Engineer: The target is a group 2 glycosyltransferase domain protein from Streptococcus: MNYVVIPAYQPDNKLIKLVEKIHDKSDFKILIIDDGSSPACQKIFDKASQYATILRHEVNQGKGHALKTAFQFIKEQNSYGTVVTADADGQHKI

The starting binder is a nanobody: QVQLVESGGGLVQVGGSLRLSCVVSGSISSISLMGWYRQAPGKRREMVADIQGNRPANYAGSVKGRFTISRDNAKKTSYLQMNNVKPEDTGVYYCRLYDRGSYWGQGTQVTVSS

Predicted complex (target, then binder):
Amino acid sequence: MNYVVIPAYQPDNKLIKLVEKIHDKSDFKILIIDDGSSPACQKIFDKASQYATILRHEVNQGKGHALKTAFQFIKEQNSYGTVVTADADGQHKI
Amino acid sequence: QVQLVESGGGLVQVGGSLRLSCVVSGSISSISLMGWYRQAPGKRREMVADIQGNRPANYAGSVKGRFTISRDNAKKTSYLQMNNVKPEDTGVYYCRLYDRGSYWGQGTQVTVSS
């Protein structure tokens, strides 16, 4: 199973557009790590959850820890495949 | 703090059915991920099923078509419906919650007998 991992802190609607693009262009599973975003971002994660698995940290721990959380979760799925990362603000090209 | 309590385990005959429940104490969000894992004697804990939001549930290949996960957000409960059980389904079943961290229940034993 192939994954796109998106660490996210205080995202906005750019995350939704990115997730929609990935969903439309690929069969990759999408995994978002909400790295302790404020409650104001809840609507963003609610919308993104239609396309992606969301794992939440209680507090911000940084991009490196967010990636570790993602890789541990993928390992627990007994999933072997390509893992790529993307930024929540959509700066990466798909 | 968040606590998870499994129930519904027990002895079930091969080909039978059993329903597991996991009640969460504390707050959960609509996008929390709820899951079921199991551990057979001498084996690693493995994912059985999970569900988050309105997305289709995920299943391990070994249980797909036989087990169904569901959740009731008002009751803060996840369910695992186990149908057509096999001897290899024997093990301790744990519920898991991802919501501002990862939490585990204590486990409930399921034993499949012939």

Where do they meet?

Analyst: The site centres on the target's strand from Thr53 to Arg56, with Lys29 and a helix bearing Phe73 and Glu76 alongside. Numbering is sequential in each chain, not by an antibody scheme. All structures and outcomes here are computed rather than measured.

Engineer: The starting design is our first reference. Binder Leu33, in CDR1, rests against target Phe73. Does leucine 33 to isoleucine disrupt association?

Analyst: Yes, predicted association weakens. Ile33 loses Phe73 and only grazes target Thr53, Ile54 and Leu55. Branching nearer the backbone probably makes it a poorer fit against the ring.

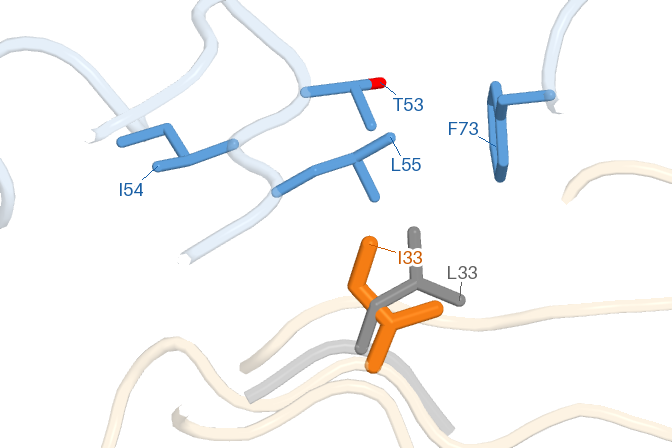
Leucine 33 to isoleucine, with the old side chain gray, the new one orange, and target Thr53, Ile54, Leu55 and Phe73 blue. The close-ups each come from a single predicted structure, whose polar contacts are dashed; the text follows the consensus of the predictions, so the two can differ.

Engineer: In CDR3, Arg96 forms a salt bridge with target Glu76, and Asp99 with target Arg56. Is arginine 96 to glutamine, plus aspartate 99 to asparagine, bad news for binding?

Analyst: Yes, predicted binding suffers greatly, and the binder cannot be placed reliably. Losing the charge pairs is a likely cause, though this trial cannot separate them.

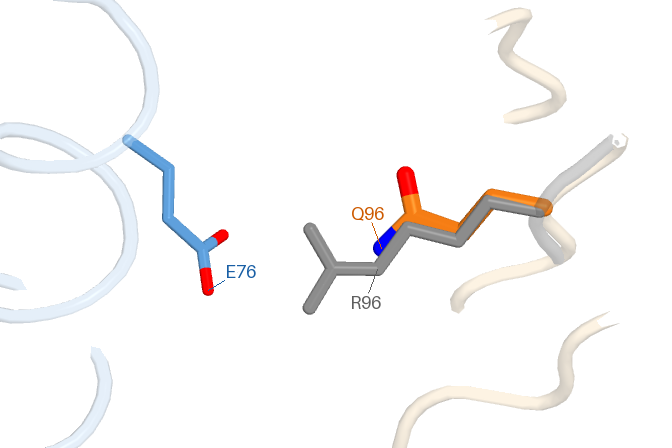
Arginine 96 to glutamine, overlaid on the earlier pose beside target Glu76.

Engineer: Is aspartate 99 to proline, replacing the partner of target Arg56, a neutral change?

Analyst: No, it is predicted to be very detrimental, with no dependable binding position. Proline removes the charge and constrains the backbone, and either could matter.

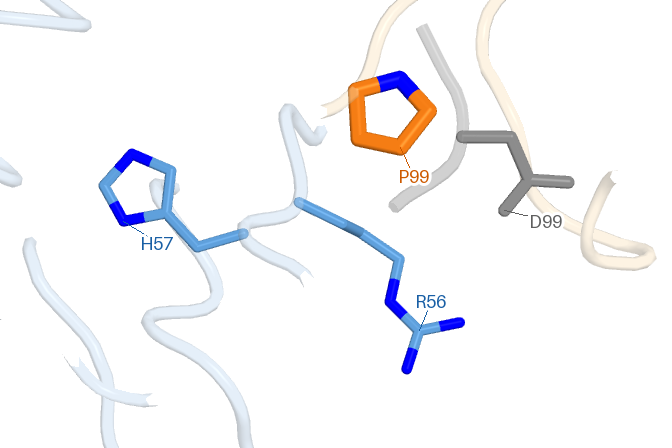
Aspartate 99 to proline, with target Arg56 and His57.

Engineer: Identify the impact on binding of aspartate 99 to asparagine alone, at that same salt bridge.

Analyst: Predicted binding strength falls sharply, and the placement is again uncertain. Asparagine is nearly the same size as aspartate, which points to the missing negative charge.

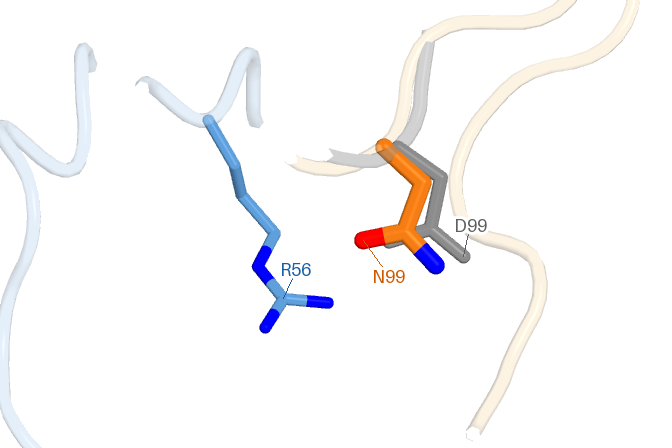
Aspartate 99 to asparagine, overlaid on the earlier pose beside target Arg56.

Engineer: Asn58 in CDR2 hydrogen-bonds to target Lys29, while Arg100 in CDR3 lies against target Arg56 and Glu58. Do asparagine 58 to aspartate and arginine 100 to glycine disrupt association?

Analyst: No, predicted association improves, and this becomes the reference. Asp58 forms a salt bridge with Lys29, and Gly100 takes over from binder Gly101 in a backbone-to-backbone hydrogen bond with Arg56. Binder Ser30 also gains a hydrogen bond to target Asp46. The added attraction and the relief of repulsion between arginines may both help.

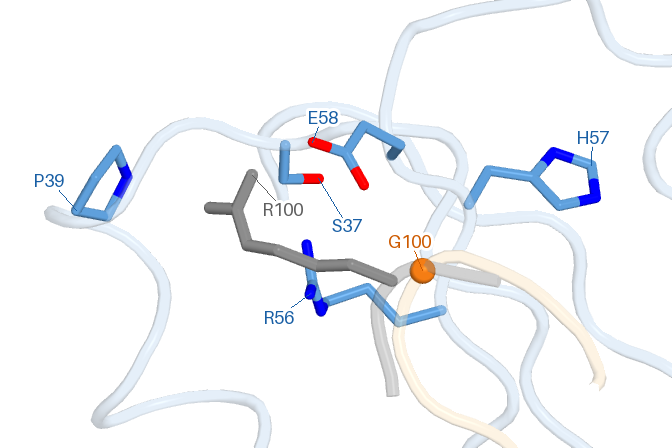
Arginine 100 to glycine, with target Arg56, His57 and Glu58.

Engineer: In CDR2, Gln52 touches target Thr53 and Ile54 and hydrogen-bonds to the Ile54 backbone, while Gly53 brushes target Ser49. Are glutamine 52 to methionine and glycine 53 to serine bad news?

Analyst: Yes, modelled binding suffers badly, and no reliable arrangement emerges. Methionine cannot replace glutamine's amide in hydrogen bonding, which may explain it, but serine could also contribute.

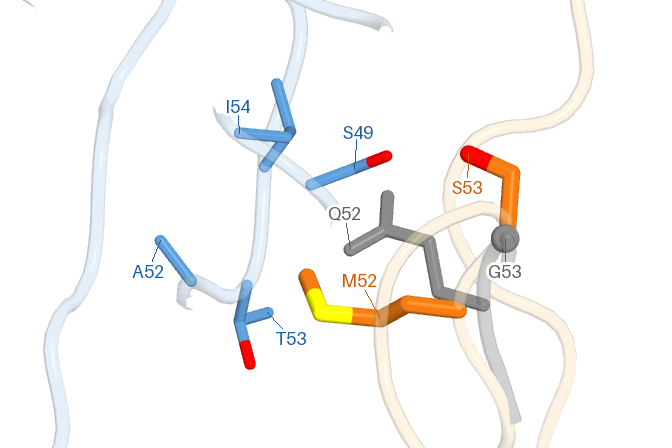
Glutamine 52 to methionine and glycine 53 to serine, overlaid on the earlier pose with target Ser49, Ala52, Thr53 and Ile54.

Engineer: Is glycine 53 to alanine, at that light contact with target Ser49, neutral?

Analyst: Yes, it is about neutral in the prediction, so the reference keeps glycine. Ala53 still only skims Ser49, suggesting room for a methyl group but little to gain from it.

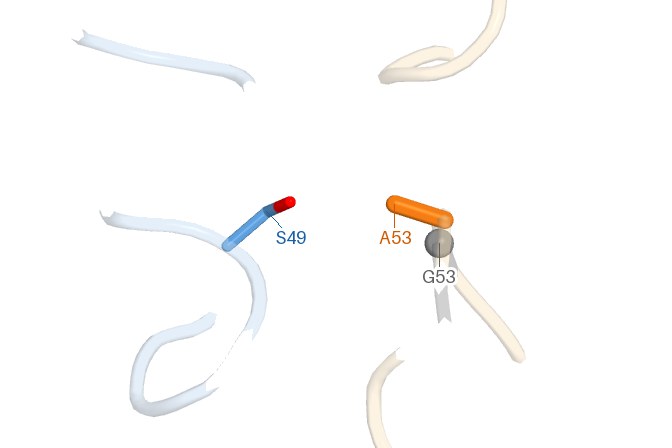
Glycine 53 to alanine, beside target Ser49.

Engineer: Ile31 in CDR1 sits against target Asp46 and Ile54, and Asp50 in CDR2 just reaches target Phe73 and Gln77. What is the impact of isoleucine 31 to leucine with aspartate 50 to glutamate?

Analyst: Predicted binding strength is essentially unaffected, and neither is kept. Leu31 meets target Phe45, and the longer Glu50 hydrogen-bonds to Gln77. Losses elsewhere, including binder Ser30's bond to Asp46, may offset those gains.

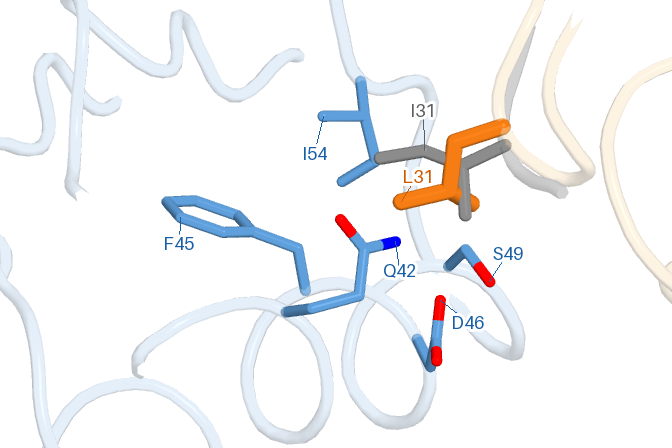
Isoleucine 31 to leucine, with target Phe45, Asp46 and Ile54.

Engineer: Binder Asp99 still pairs with target Arg56. Does aspartate 99 to glycine disrupt association?

Analyst: Yes, computed association weakens. Gly99 makes no lasting contact with the target, and binder Ser30 loses its bond to target Asp46. The missing salt bridge is the likeliest cause.

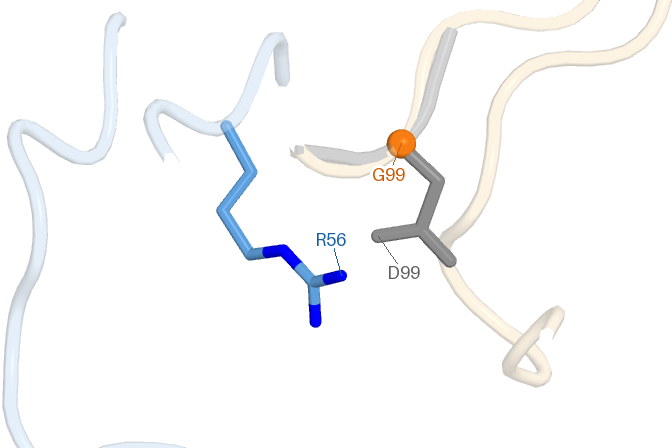
Aspartate 99 to glycine, beside target Arg56.

Engineer: Pro56 in CDR2 has no consistent target contact, while binder Gly100 bonds to the backbone of target Arg56. Are proline 56 to leucine and glycine 100 to arginine bad news?

Analyst: Yes, predicted binding suffers severely, leaving no trustworthy placement. Arginine returns a positive charge near Arg56, and losing proline may loosen CDR2, but their effects are not separated here.

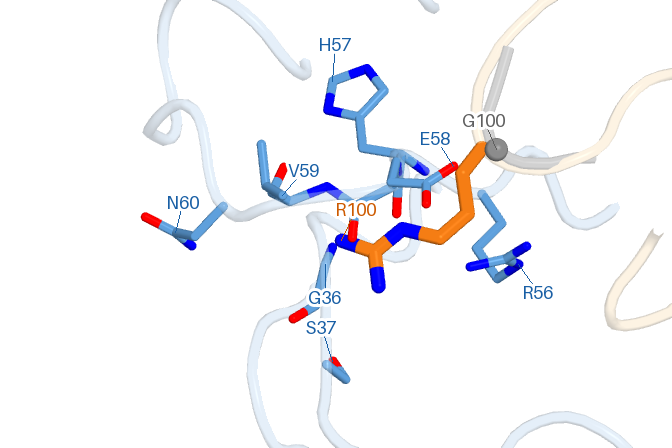
Glycine 100 to arginine, overlaid on the earlier pose with target Arg56, His57 and Glu58.

Engineer: Binder Asp58 and Asp99 pair with target Lys29 and Arg56, respectively. Is aspartate 58 to asparagine with aspartate 99 to serine a neutral change?

Analyst: No, it is predicted to be strongly detrimental. Asn58 keeps only a hydrogen bond to Lys29, Ser99 has no stable partner, and binder Gly100 loses its backbone bond to Arg56. Uncharged side chains probably serve these basic residues less well, though each substitution's share is unknown.

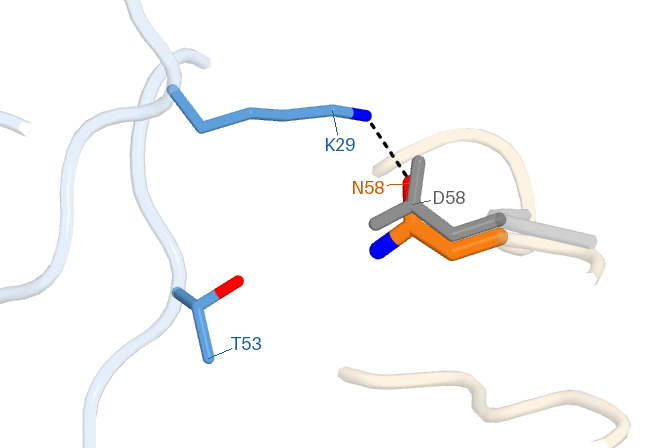
Aspartate 58 to asparagine, with target Lys29 and Thr53.

Engineer: Tyr98 in CDR3 leans on target Leu55. Identify the impact of tyrosine 98 to phenylalanine.

Analyst: Predicted binding strength increases, and this becomes the reference. Phe98 keeps Leu55 and adds target Thr69, although binder Gln52 loses contact with target Thr53. Without its hydroxyl, the ring probably settles more easily into this largely nonpolar patch.

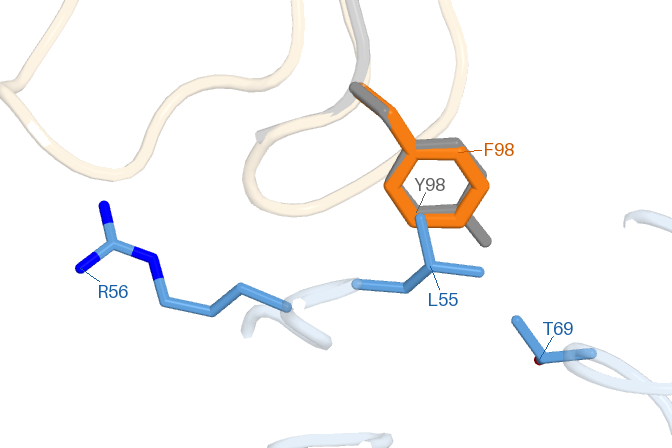
Tyrosine 98 to phenylalanine, with target Leu55, Arg56 and Thr69.

Engineer: In this reference, does aspartate 99 to asparagine, at the salt bridge to target Arg56, disrupt association?

Analyst: Yes, modelled association is badly disrupted. Asn99 only brushes target Arg56 and Glu58, and binder Ser30's bond to target Asp46 disappears. The charge appears to matter with Phe98 present too.

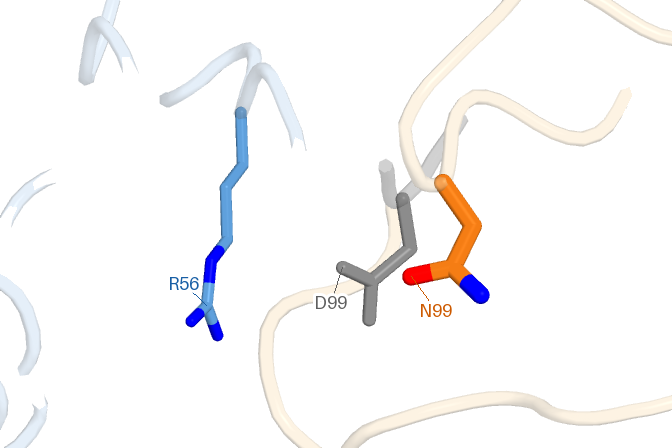
Aspartate 99 to asparagine, beside target Arg56.

Engineer: Binder Gln52 still touches target Ile54 and bonds to its backbone. Is glutamine 52 to phenylalanine bad news?

Analyst: Yes, predicted binding suffers greatly. The ring contacts target Ser49, Ala52, Thr53 and Ile54, but the hydrogen bond is gone, and binder Ser30, Ile31 and Leu33 all lose contacts. As the methionine variant also suggests, nonpolar packing seems a poor replacement for bonding to the strand's backbone.

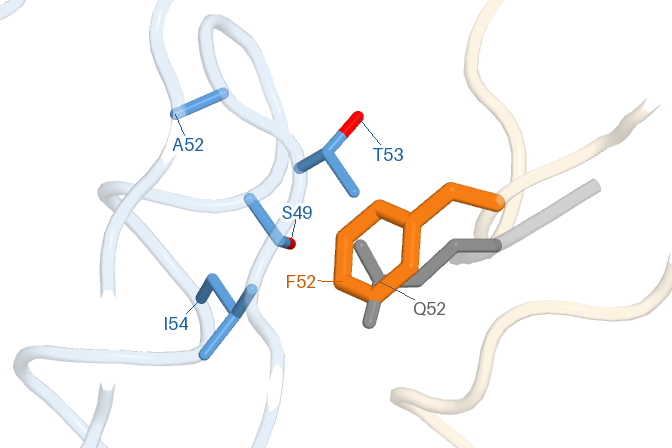
Glutamine 52 to phenylalanine, with target Ser49, Ala52, Thr53 and Ile54.

Engineer: Ser30 in CDR1 bonds to target Asp46, and binder Gly100 to the backbone of target Arg56. Is serine 30 to asparagine with glycine 100 to tyrosine neutral?

Analyst: No, it is computed to be highly detrimental, and the binder's position becomes uncertain. Tyrosine may not suit the loop shape that glycine allows, but Asn30 could also be responsible.

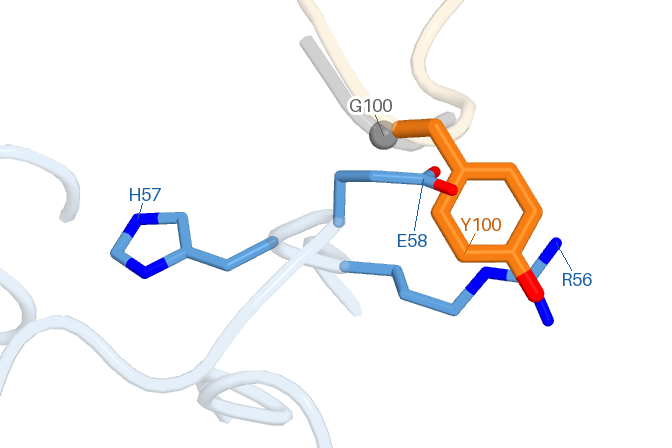
Glycine 100 to tyrosine, overlaid on the earlier pose with target Arg56, His57 and Glu58.

Engineer: What is the impact of glycine 100 to arginine alone, at that same backbone bond?

Analyst: Predicted binding strength drops steeply. Arg100 lies against target Arg56 and Glu58 and hydrogen-bonds to the Glu58 backbone, but the backbone bond to Arg56 is lost and the positive charges sit close together. Those costs apparently outweigh the added contact.

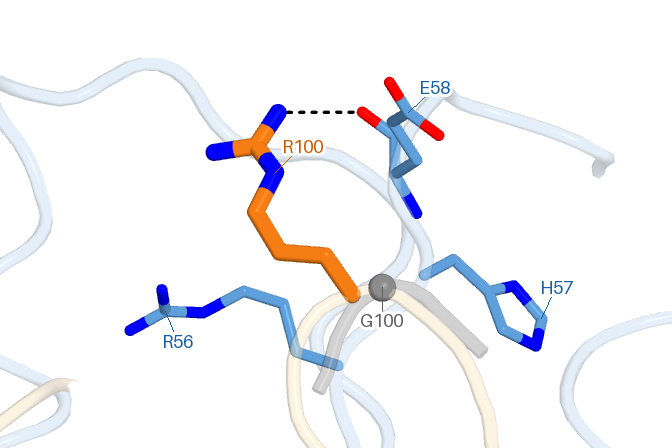
Glycine 100 to arginine, with target Arg56, His57 and Glu58.

Engineer: Which design comes out best?

Analyst: The one carrying asparagine 58 to aspartate, tyrosine 98 to phenylalanine and arginine 100 to glycine. Its interface is modelled with confidence, and its predicted binding is far better than the starting design's.

Its sequence is: QVQLVESGGGLVQVGGSLRLSCVVSGSISSISLMGWYRQAPGKRREMVADIQGNRPADYAGSVKGRFTISRDNAKKTSYLQMNNVKPEDTGVYYCRLFDGGSYWGQGTQVTVSS

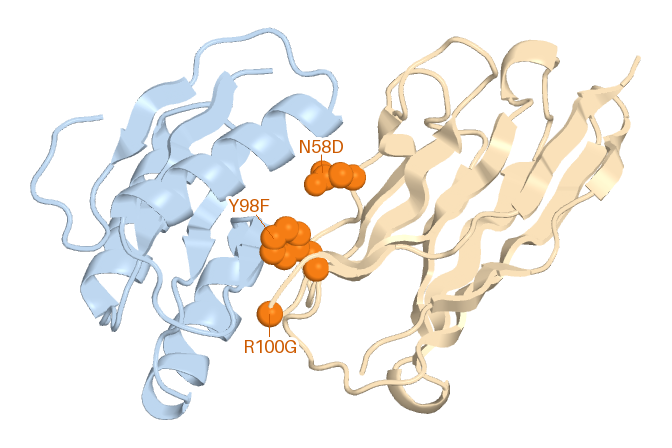
The final complex, with the target pale blue, the binder pale orange, and side chains that differ from the start as orange spheres.

Engineer: So what does this target want from a binder?

Analyst: Around target Arg56, the predictions favor aspartate at binder position 99 for a salt bridge and glycine at 100 for a backbone hydrogen bond. They favor glutamine at 52, bonding to the backbone of target Ile54, phenylalanine at 98 against target Leu55 and Thr69, and leucine over isoleucine at 33 against target Phe73. Binder Asp58 and Arg96 complement target Lys29 and Glu76, though neither is tested alone.

The predictions argue against removing the negative charge at 99, placing arginine or possibly other bulky residues at 100, and trading the hydrogen bond at 52 for nonpolar contact.